# Edits to a helical minibinder against an AraC-type domain

A methionine on one strand of the target lay among nonpolar side chains and arginines, beside loops rich in proline, alanine and acidic residues. This mixed site belonged to an AraC-type arabinose-binding/dimerisation domain-containing protein from Xanthomonadaceae, and a 68-residue minibinder met it with two helices.

Target sequence: MKTRLSLLLAALAATTLVPAAAHEPPATSAPAPRLADLAPPADGASERKVTPIGQYGATRVMQLQLKAGTTMPAHAAPERVLVVVLAGRGSFGFGTEQVPLHGRQVLHMAPGEEHSVNAETDLDLLLVRIDEATSD

Starting binder sequence: SEDERAILRFFRRLYRAFRVRADRLLADLARAGFSPDQVAEVDHDLDLSFERNTLPVRKRLRALARAR

This is the structural model for those sequences.
């Protein structure tokens, strides 16, 4: 049994129904600002700070700030992902390959590409997650 | 290969279905008064959980497809 946790997550998500008797404010709508400020450097209080930037059709943009020493074990997004390095140093692992990062770079990951992350310094990233149309 | 494309299509469809439920949970958290930062952290945790936990199954499916 290889995916018991995935089945638990699907079951958990399915049980969060709330009757929609009166609709909440537009906090549930995905904002798509023409212009957005990015978060300032994180204060280091937590290993990770996530700042949503916008939802642009099938593309989600978020800022991910990692404290120095933070690692993220191997994972693979089903989306195409562009990683814009805003500041800091670190590396992404792709199997046995380690790709060092520094500010002013863009890293591309194809859909389904397994990777891991290591922050050597505080690492400030902008993630552009692109859910591409499929011909299925 | 066609098998590899089919496996990827399956996981994209699974992810889209997962996001429908995830987005409902995130909306419920916002209505319950959790801060935007808390909701964003859960949002990222949900994606990481999906991505980490589906990786072994994806690898197994690729191995089974190659055995055909």
């Amino acid at each position: 049994m290889k995916t018991r946790l995935s089945l638990l997550l699907a079951a958990l998500a399915a049980t969060t129904l709330v009757p929609a008797a009166a609709h909440e404010p537009p906090a549930t709508s995905a904002p798509a600002p023409r212009l957005a400020d990015l978060a300032p450097p994180a204060d280091g209080a937590s290993e990770r700070k996530v700042t949503p930037i916008g939802q642009y059709g099938a593309t989600r943009v978020m800022q991910l700030q990692l404290k120095a020493g933070t690692t993220m074990p191997a994972h693979a997004a089903p989306e195409r992902v562009l990683v814009v390095v805003l500041a800091g140093r670190g590396s992404f692992g792709f199997g046995t390959e380690q790709v060092p990062l520094h500010g002013r770079q863009v890293l591309h990951m194809a859909p389904g590409e397994e990777h891991s992350v290591n922050a050597e310094t505080d690492l400030d990233l902008l993630l552009v997650r692109i859910d591409e149309a499929t011909s299925d | 290969s066609e098998d590899e494309r089919a496996i990827l299509r399956f996981f994209r469809r699974l992810y889209r279905a997962f996001r429908v439920r995830a987005d409902r949970l995130l909306a419920d958290l916002a209505r319950a008064g959790f801060s935007p930062d808390q909701v964003a952290e859960v949002d990222h945790d949900l994606d990481l959980s999906f991505e980490r936990n589906t990786l072994p199954v994806r690898k197994r499916l690729r191995a089974l497809a190659r055995a055909r």

Every structure and binding outcome described here was computed rather than measured. In each round, a script made one or more edits to the template, the best binder so far, and the variant was compared with that template.

## Helix 1 and the target's loops

Round 1 tested Arg13His, and the variant was expected to bind about as well as the starting design, which remained the template. Arg13 had formed a salt bridge with target Asp136, whereas histidine found no stable partner. This bridge to the very end of the target chain apparently contributed little.

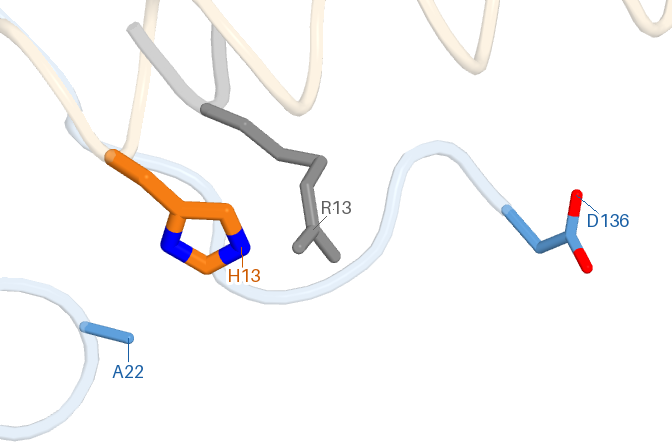
Arg13His with target Ala22 and Asp136, showing the old side chain in gray, the new one in orange and target residues in blue. These views use one predicted model apiece and draw its polar contacts as dashes; a bond that most other predictions lack is treated as absent in the text.

In round 2, Leu8Tyr+Ala40Ser+Asn53Asp was expected to give a weaker binder. Tyrosine lay against target Pro111 as leucine had, while Ser40 on helix 2 kept target Val50 but lost Pro52. Position 53 only grazed the target. The binder shifted and lost hydrogen bonds to the backbone of target Glu132 and Gly112, but no single edit could be blamed.

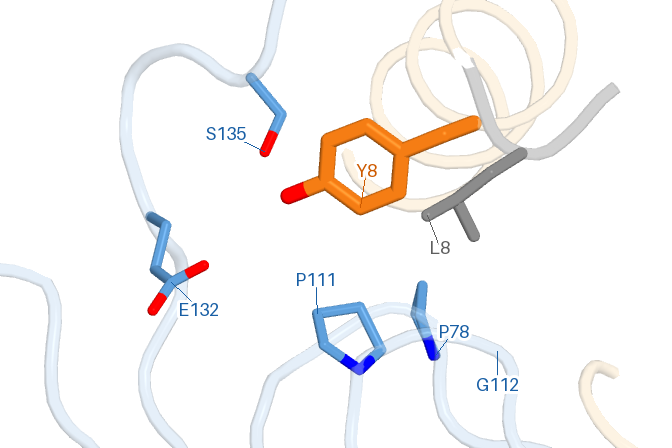
Leu8Tyr with target Pro78, Pro111 and Gly112.

Leu8Trp+Asn53Phe+Val57Gln, in round 3, was also expected to be a weaker binder. Tryptophan extended beyond target Pro111 to Pro78 and Gly112, while the other edited residues made no lasting contact. Binder Phe50 lost target Pro78, and binder Arg16 lost its hydrogen bond to target Glu132. The large ring may have crowded its neighbors, although its effect was not isolated.

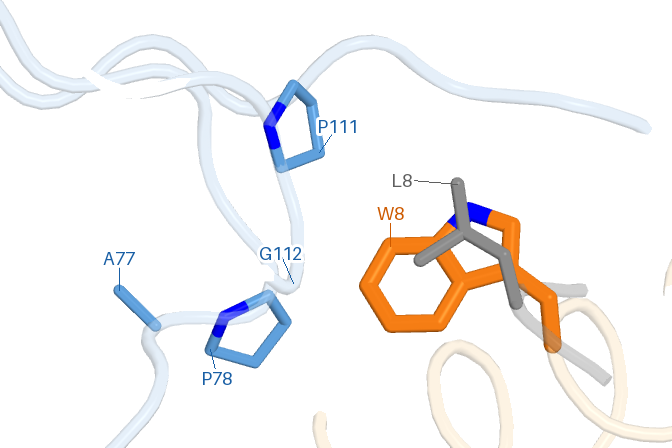
Leu8Trp with target Ala77, Pro78, Pro111 and Gly112.

Round 4 introduced Leu8Asn alone, which was expected to make a stronger binder and was carried into the template. Asparagine stayed against target Pro111 and added a hydrogen bond to its backbone, suggesting that a small amide suited this loop. As the binder shifted, its Arg12 paired with target Asp136, and its Arg62 replaced Arg58 in bonding to target Gly112.

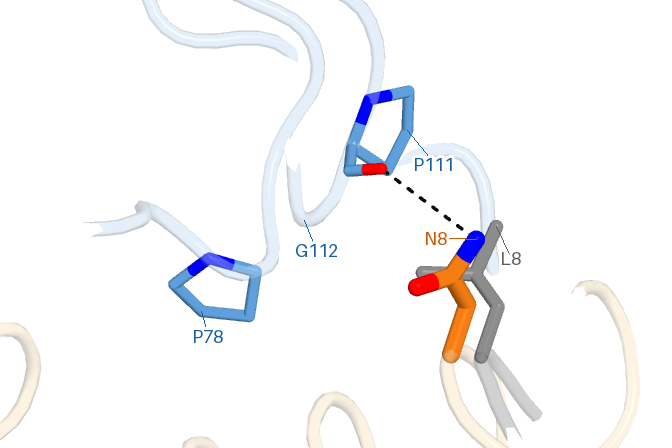
Leu8Asn with target Pro78, Pro111 and Gly112.

## Helix 2 along the loop around target His75

With Arg21Lys+Glu51Val+Lys59Thr, the round 5 variant was expected to be a far weaker binder. Val51 still rested on target His75, Ala76 and Ala77 but could not reproduce glutamate's salt bridge with target Arg129. Thr59 likewise gave up the bridge to target Glu114. Since position 21 on helix 1 had hardly met the target, the lost charge pairs were the likelier cause.

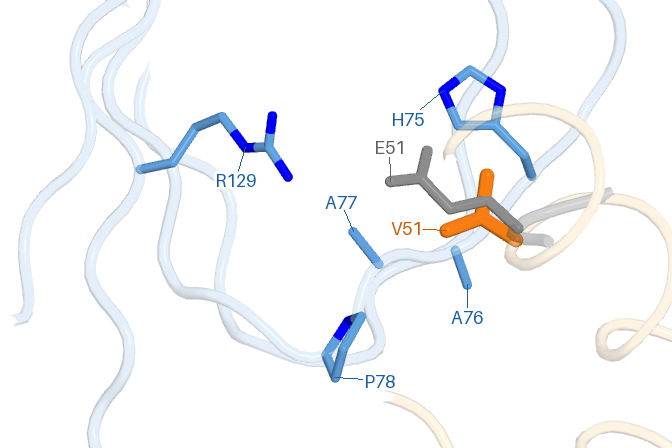
Glu51Val with target His75, Ala76, Ala77 and Arg129.

Arg52Ile, in round 6, left expected binding about the same and was not retained. Both side chains lay against target Pro73, so that contact seemed to need no charge. A shift that paired binder Arg12 with target Asp131 brought no evident benefit.

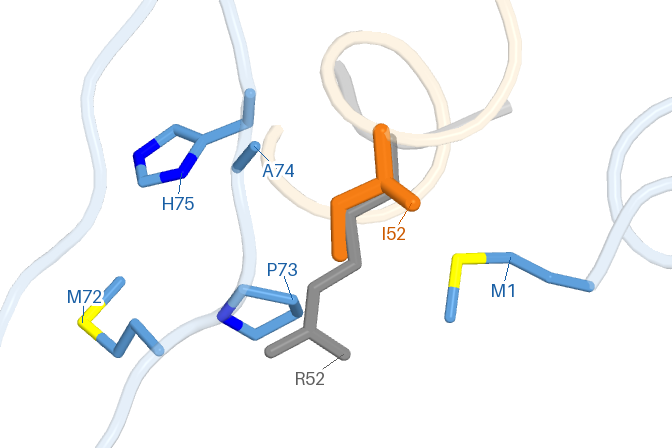
Arg52Ile with target Met72, Pro73, Ala74 and His75.

## The strand face and its bordering loops

Round 7 combined Asp28Ala+Arg31Ala+His44Phe, and the result, expected to be a stronger binder, became the template. On helix 2, His44 had hydrogen-bonded to target Arg48 and nestled against it and target Val50, Met62 and Leu64. Phenylalanine lost the bond, kept the packing and reached target Met72, plausibly a better match for this largely nonpolar patch. The binder shifted, and its Glu41 gained a hydrogen bond to the backbone of target Val50. Positions 28 and 31 on helix 1 had no stable contacts before or after.

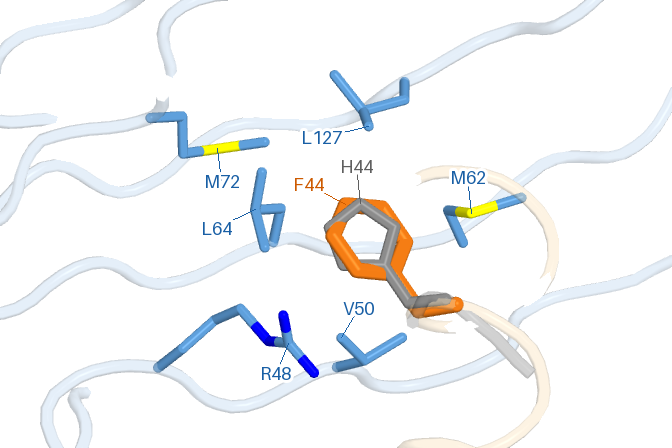
His44Phe with target Arg48, Val50, Met62, Leu64 and Met72.

In round 8, Asp45Leu+Asp47Pro+Leu48Lys was expected to yield a weaker binder. These helix 2 edits removed the salt bridges from Asp45 to target Arg48 and from Asp47 to target Arg60. Lys48 hydrogen-bonded to target His75 but lost leucine's contact with target Met72. Proline may also have distorted the helix, and these effects could not be separated.

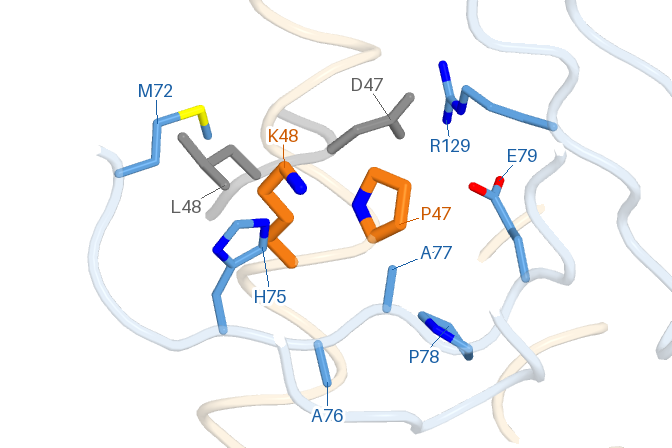
Asp47Pro+Leu48Lys with target Met72, His75, Pro78 and Glu79.

Tyr15Phe+Glu41Leu+Glu51Val followed in round 9 and was expected to be a far weaker binder. It could not be placed reliably on the target, so its contacts were unknown. In the template, Tyr15 on helix 1 had hydrogen-bonded to target Arg60, while Glu41 and Glu51 had paired with target Arg48 and Arg129. Removing these polar groups together probably left the arginines poorly matched.

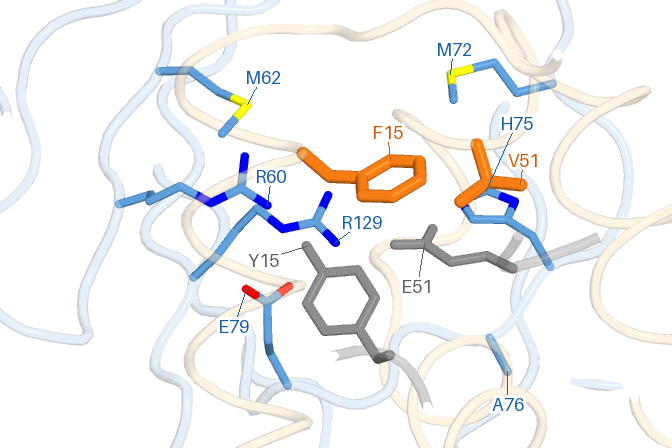
Tyr15Phe+Glu51Val overlaid on the template's pose, with target Arg60, His75, Glu79 and Arg129.

Round 10 tried Glu4Gln+Arg52Ile+Arg62Glu, which was expected to be a stronger binder and replaced the template. Ile52 kept target Pro73 but lost His75, Glu62 on helix 2 gave up the hydrogen bond to target Gly112, and position 4 on helix 1 remained without a partner. The contacts did not explain the gain, and Arg52Ile alone had been neutral on an earlier template.

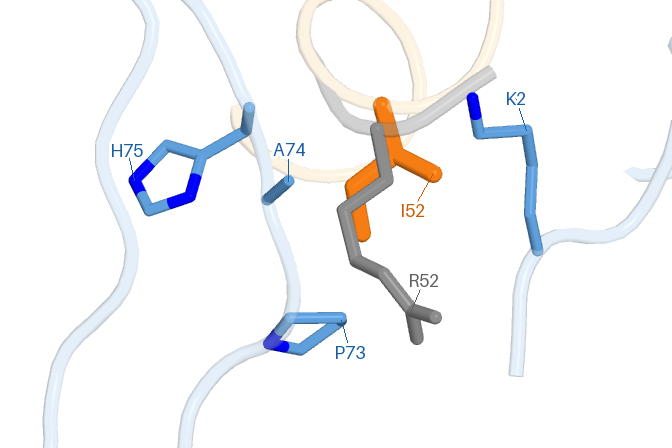
Arg52Ile with target Pro73, Ala74 and His75.

The reversal Phe44His, in round 11, was expected to produce a weaker binder. Histidine recovered its hydrogen bond to target Arg48 but lost target Met72, and a shift detached binder Glu41 from target Arg48 and Val50. This single edit isolated the value of phenylalanine, suggesting that a well-fitted nonpolar ring counted for more here than the hydrogen bond.

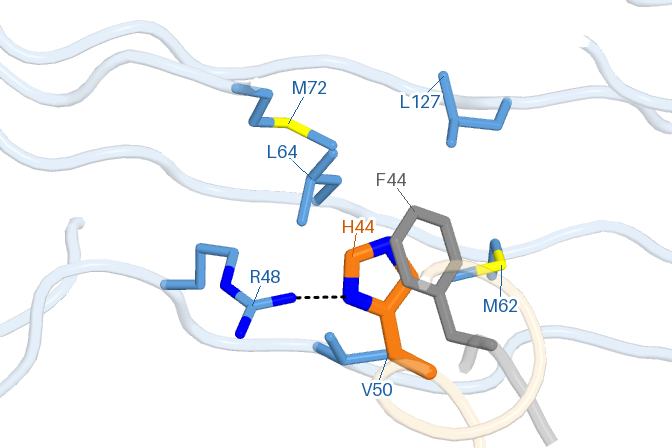
Phe44His with target Arg48, Val50, Met62, Leu64 and Met72.

## Around target Arg60, Arg129 and His75

Round 12 made the single edit Asp47Asn, and a weaker binder was expected. Aspartate had formed salt bridges with target Arg60 and Arg129, whereas the similarly sized but neutral asparagine only brushed them. New hydrogen bonds from binder Tyr15 to target Glu79 and from binder Arg24 to target His23 did not compensate. The negative charge itself therefore appeared to matter.

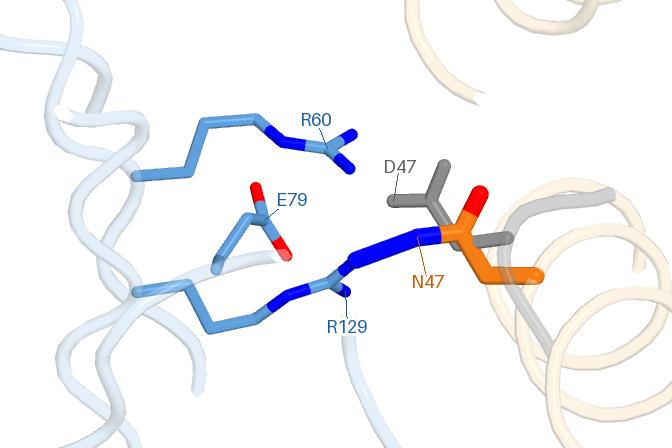
Asp47Asn with target Arg60, Glu79 and Arg129.

Arg21Gln+Leu48Glu+Glu51Asp, in round 13, was expected to be a much weaker binder, and no dependable arrangement of the complex emerged. Leu48 had covered target Met72 and His75, where a carboxylate would probably be costly to bury. Aspartate at position 51 kept the charge but may have been too short to reach target Arg129. Arg21 had no lasting contact to lose.

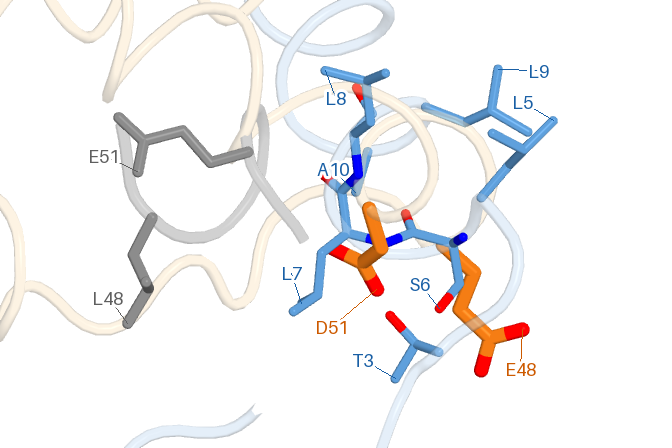
Leu48Glu+Glu51Asp overlaid on the template's pose, with target Thr3 and Leu5 through Ala10.

Round 14 used Ala40Gly+Leu48Glu+Glu51Asp, and again a far weaker binder was expected, with its position on the target unresolved. Glycine removed the methyl group that had touched target Pro52 and may have loosened helix 2. The repeated result cast suspicion on the shared edits at positions 48 and 51 without distinguishing between them.

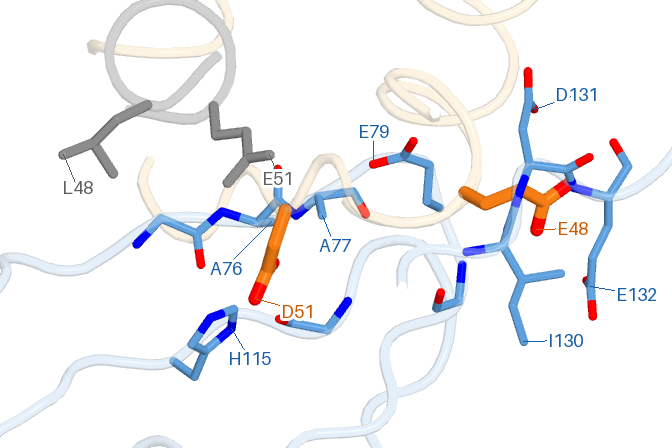
Leu48Glu+Glu51Asp overlaid on the template's pose, with target His75, Ala76, Ala77 and Glu79.

## Helix 1 at the rim of the interface

In round 15, Arg21Asp+Arg24Ile+Ala27Tyr was expected to give a far weaker binder. Neither arginine had held a stable target contact, and Ala27 had only skimmed target Pro26. The variant's placement was uncertain, and the old contacts did not account for so large a loss.

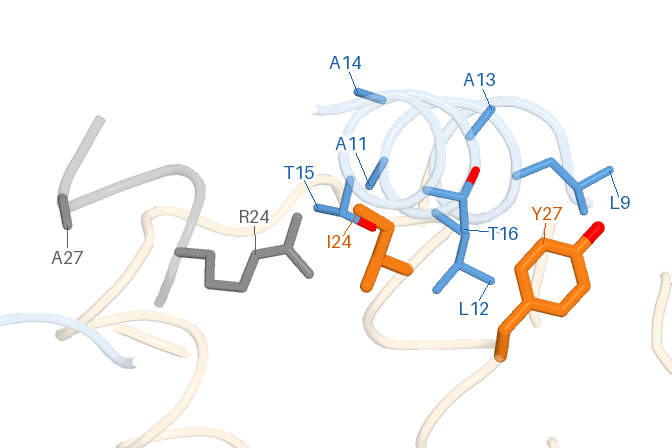
Arg24Ile+Ala27Tyr overlaid on the template's pose, with target Leu9 and Ala11 through Thr16.

## The contact face of helix 2

Asp43Tyr+Glu51Val+Arg58Gln, the round 16 variant, was expected to be a much weaker binder. Asp43 and Glu51 had paired with target Arg60 and Arg129, and Arg58 had leaned on target Gly112. No trustworthy model of the new contacts was obtained, but the loss of acidic partners for the target's arginines was a plausible cause.

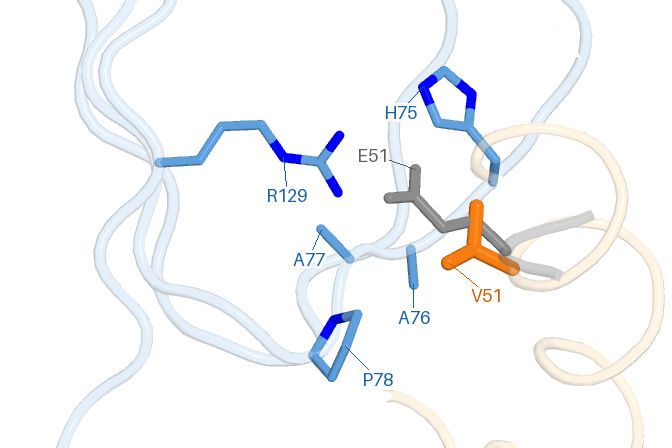
Glu51Val overlaid on the template's pose, with target His75, Ala76, Ala77 and Arg129.

For Glu41Leu+Asp43Thr+Arg58Glu, in round 17, the expectation was also a far weaker binder. Leu41 lost the salt bridge to target Arg48 and the hydrogen bond to target Val50. Thr43 scarcely reached target Arg60, and Glu58 no longer met target Gly112. The binder moved and lost its hydrogen bonds to target Glu132. Fewer charge pairs on the strand face probably contributed, although no edit was isolated.

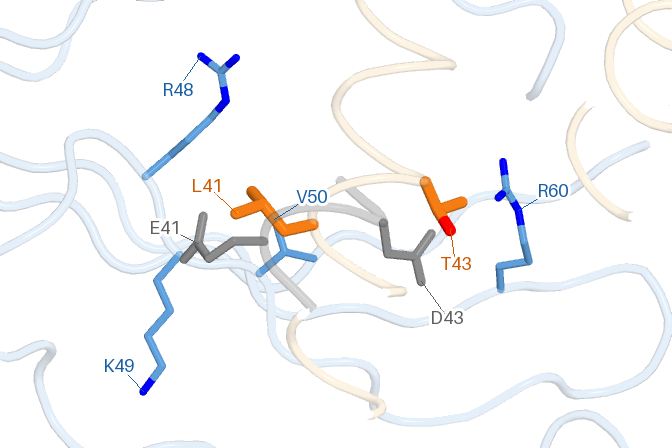
Glu41Leu+Asp43Thr with target Arg48, Lys49, Val50 and Arg60.

Round 18 reversed a charge with Glu51Lys, and the variant was expected to be about as strong a binder as the template, which was kept. Lysine retained the packing along the target's His75 loop, gained a backbone-to-backbone hydrogen bond with target Ala76 and paired with target Glu79 instead of Arg129. In the shifted complex, binder Tyr15 and Asp47 lost their bonds to target Arg60. Lying between opposite target charges, position 51 apparently accepted a long side chain of either sign.

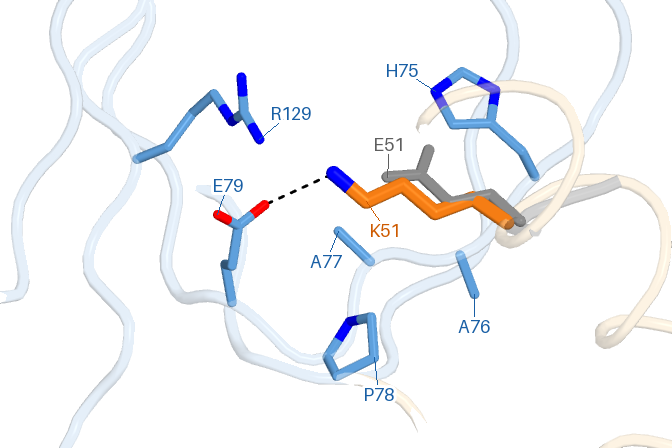
Glu51Lys with the template overlaid on the new pose, showing target His75, Ala76, Glu79 and Arg129.

In round 19, Glu2Lys+Phe44Trp+Leu55Ile was expected to be a far weaker binder. Trp44 kept phenylalanine's partners and added target Leu127, while Ile55 kept target Ala74 and Glu114 and added His75. Position 2 on helix 1 had no stable contact in either form. The contacts did not explain the decline. Strain from the larger ring or from a beta-branched residue in the helix was possible but unproven.

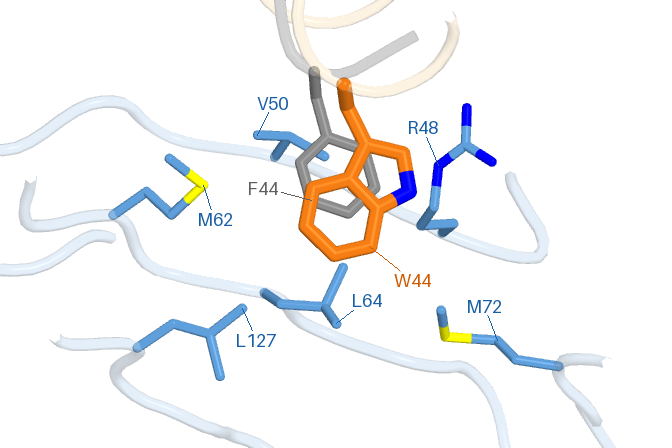
Phe44Trp with target Val50, Met62, Leu64, Met72 and Leu127.

## The whole interface

The best design was the template from round 10, which was expected to be a far stronger binder than the starting design. It carried Glu4Gln+Leu8Asn+Asp28Ala+Arg31Ala+His44Phe+Arg52Ile+Arg62Glu.

Final binder sequence: SEDQRAINRFFRRLYRAFRVRADRLLAALAAAGFSPDQVAEVDFDLDLSFEINTLPVRKRLEALARAR

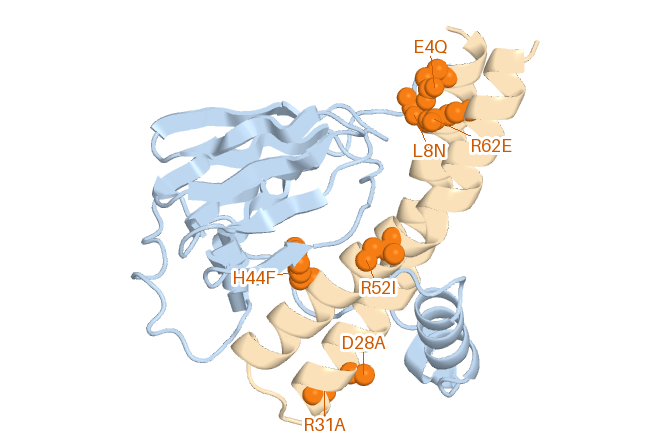
The final complex, with the target in pale blue, the binder in pale orange and side chains that differ from the start as orange spheres.

The predictions favored a helix 2 with a nonpolar center flanked by acids. Single edits supported phenylalanine at binder position 44, on the patch around target Met62, and aspartate at 47, between target Arg60 and Arg129. Combined edits gave less direct support to binder Leu48 against target Met72 and His75, and to binder Glu41, Asp43 and Asp45 facing target Arg48 and Arg60. Position 51 accepted glutamate or lysine, whereas every variant with valine or aspartate there, always alongside other edits, was expected to be far weaker.

On helix 1, the predictions favored asparagine at position 8, although its contact with target Pro111 was not evident in the final model. In that model, binder Tyr15 hydrogen-bonded to target Arg60, and binder Arg12 and Arg16 to the backbone of target Glu132.

The predictions argued against stripping away the acids that faced the target's arginines. More tentatively, they disfavored a charge at binder position 48, proline at 47, bulky aromatics at 8 and tryptophan at 44. Neither extra contacts nor a location on the rim guaranteed that an edit would preserve predicted binding.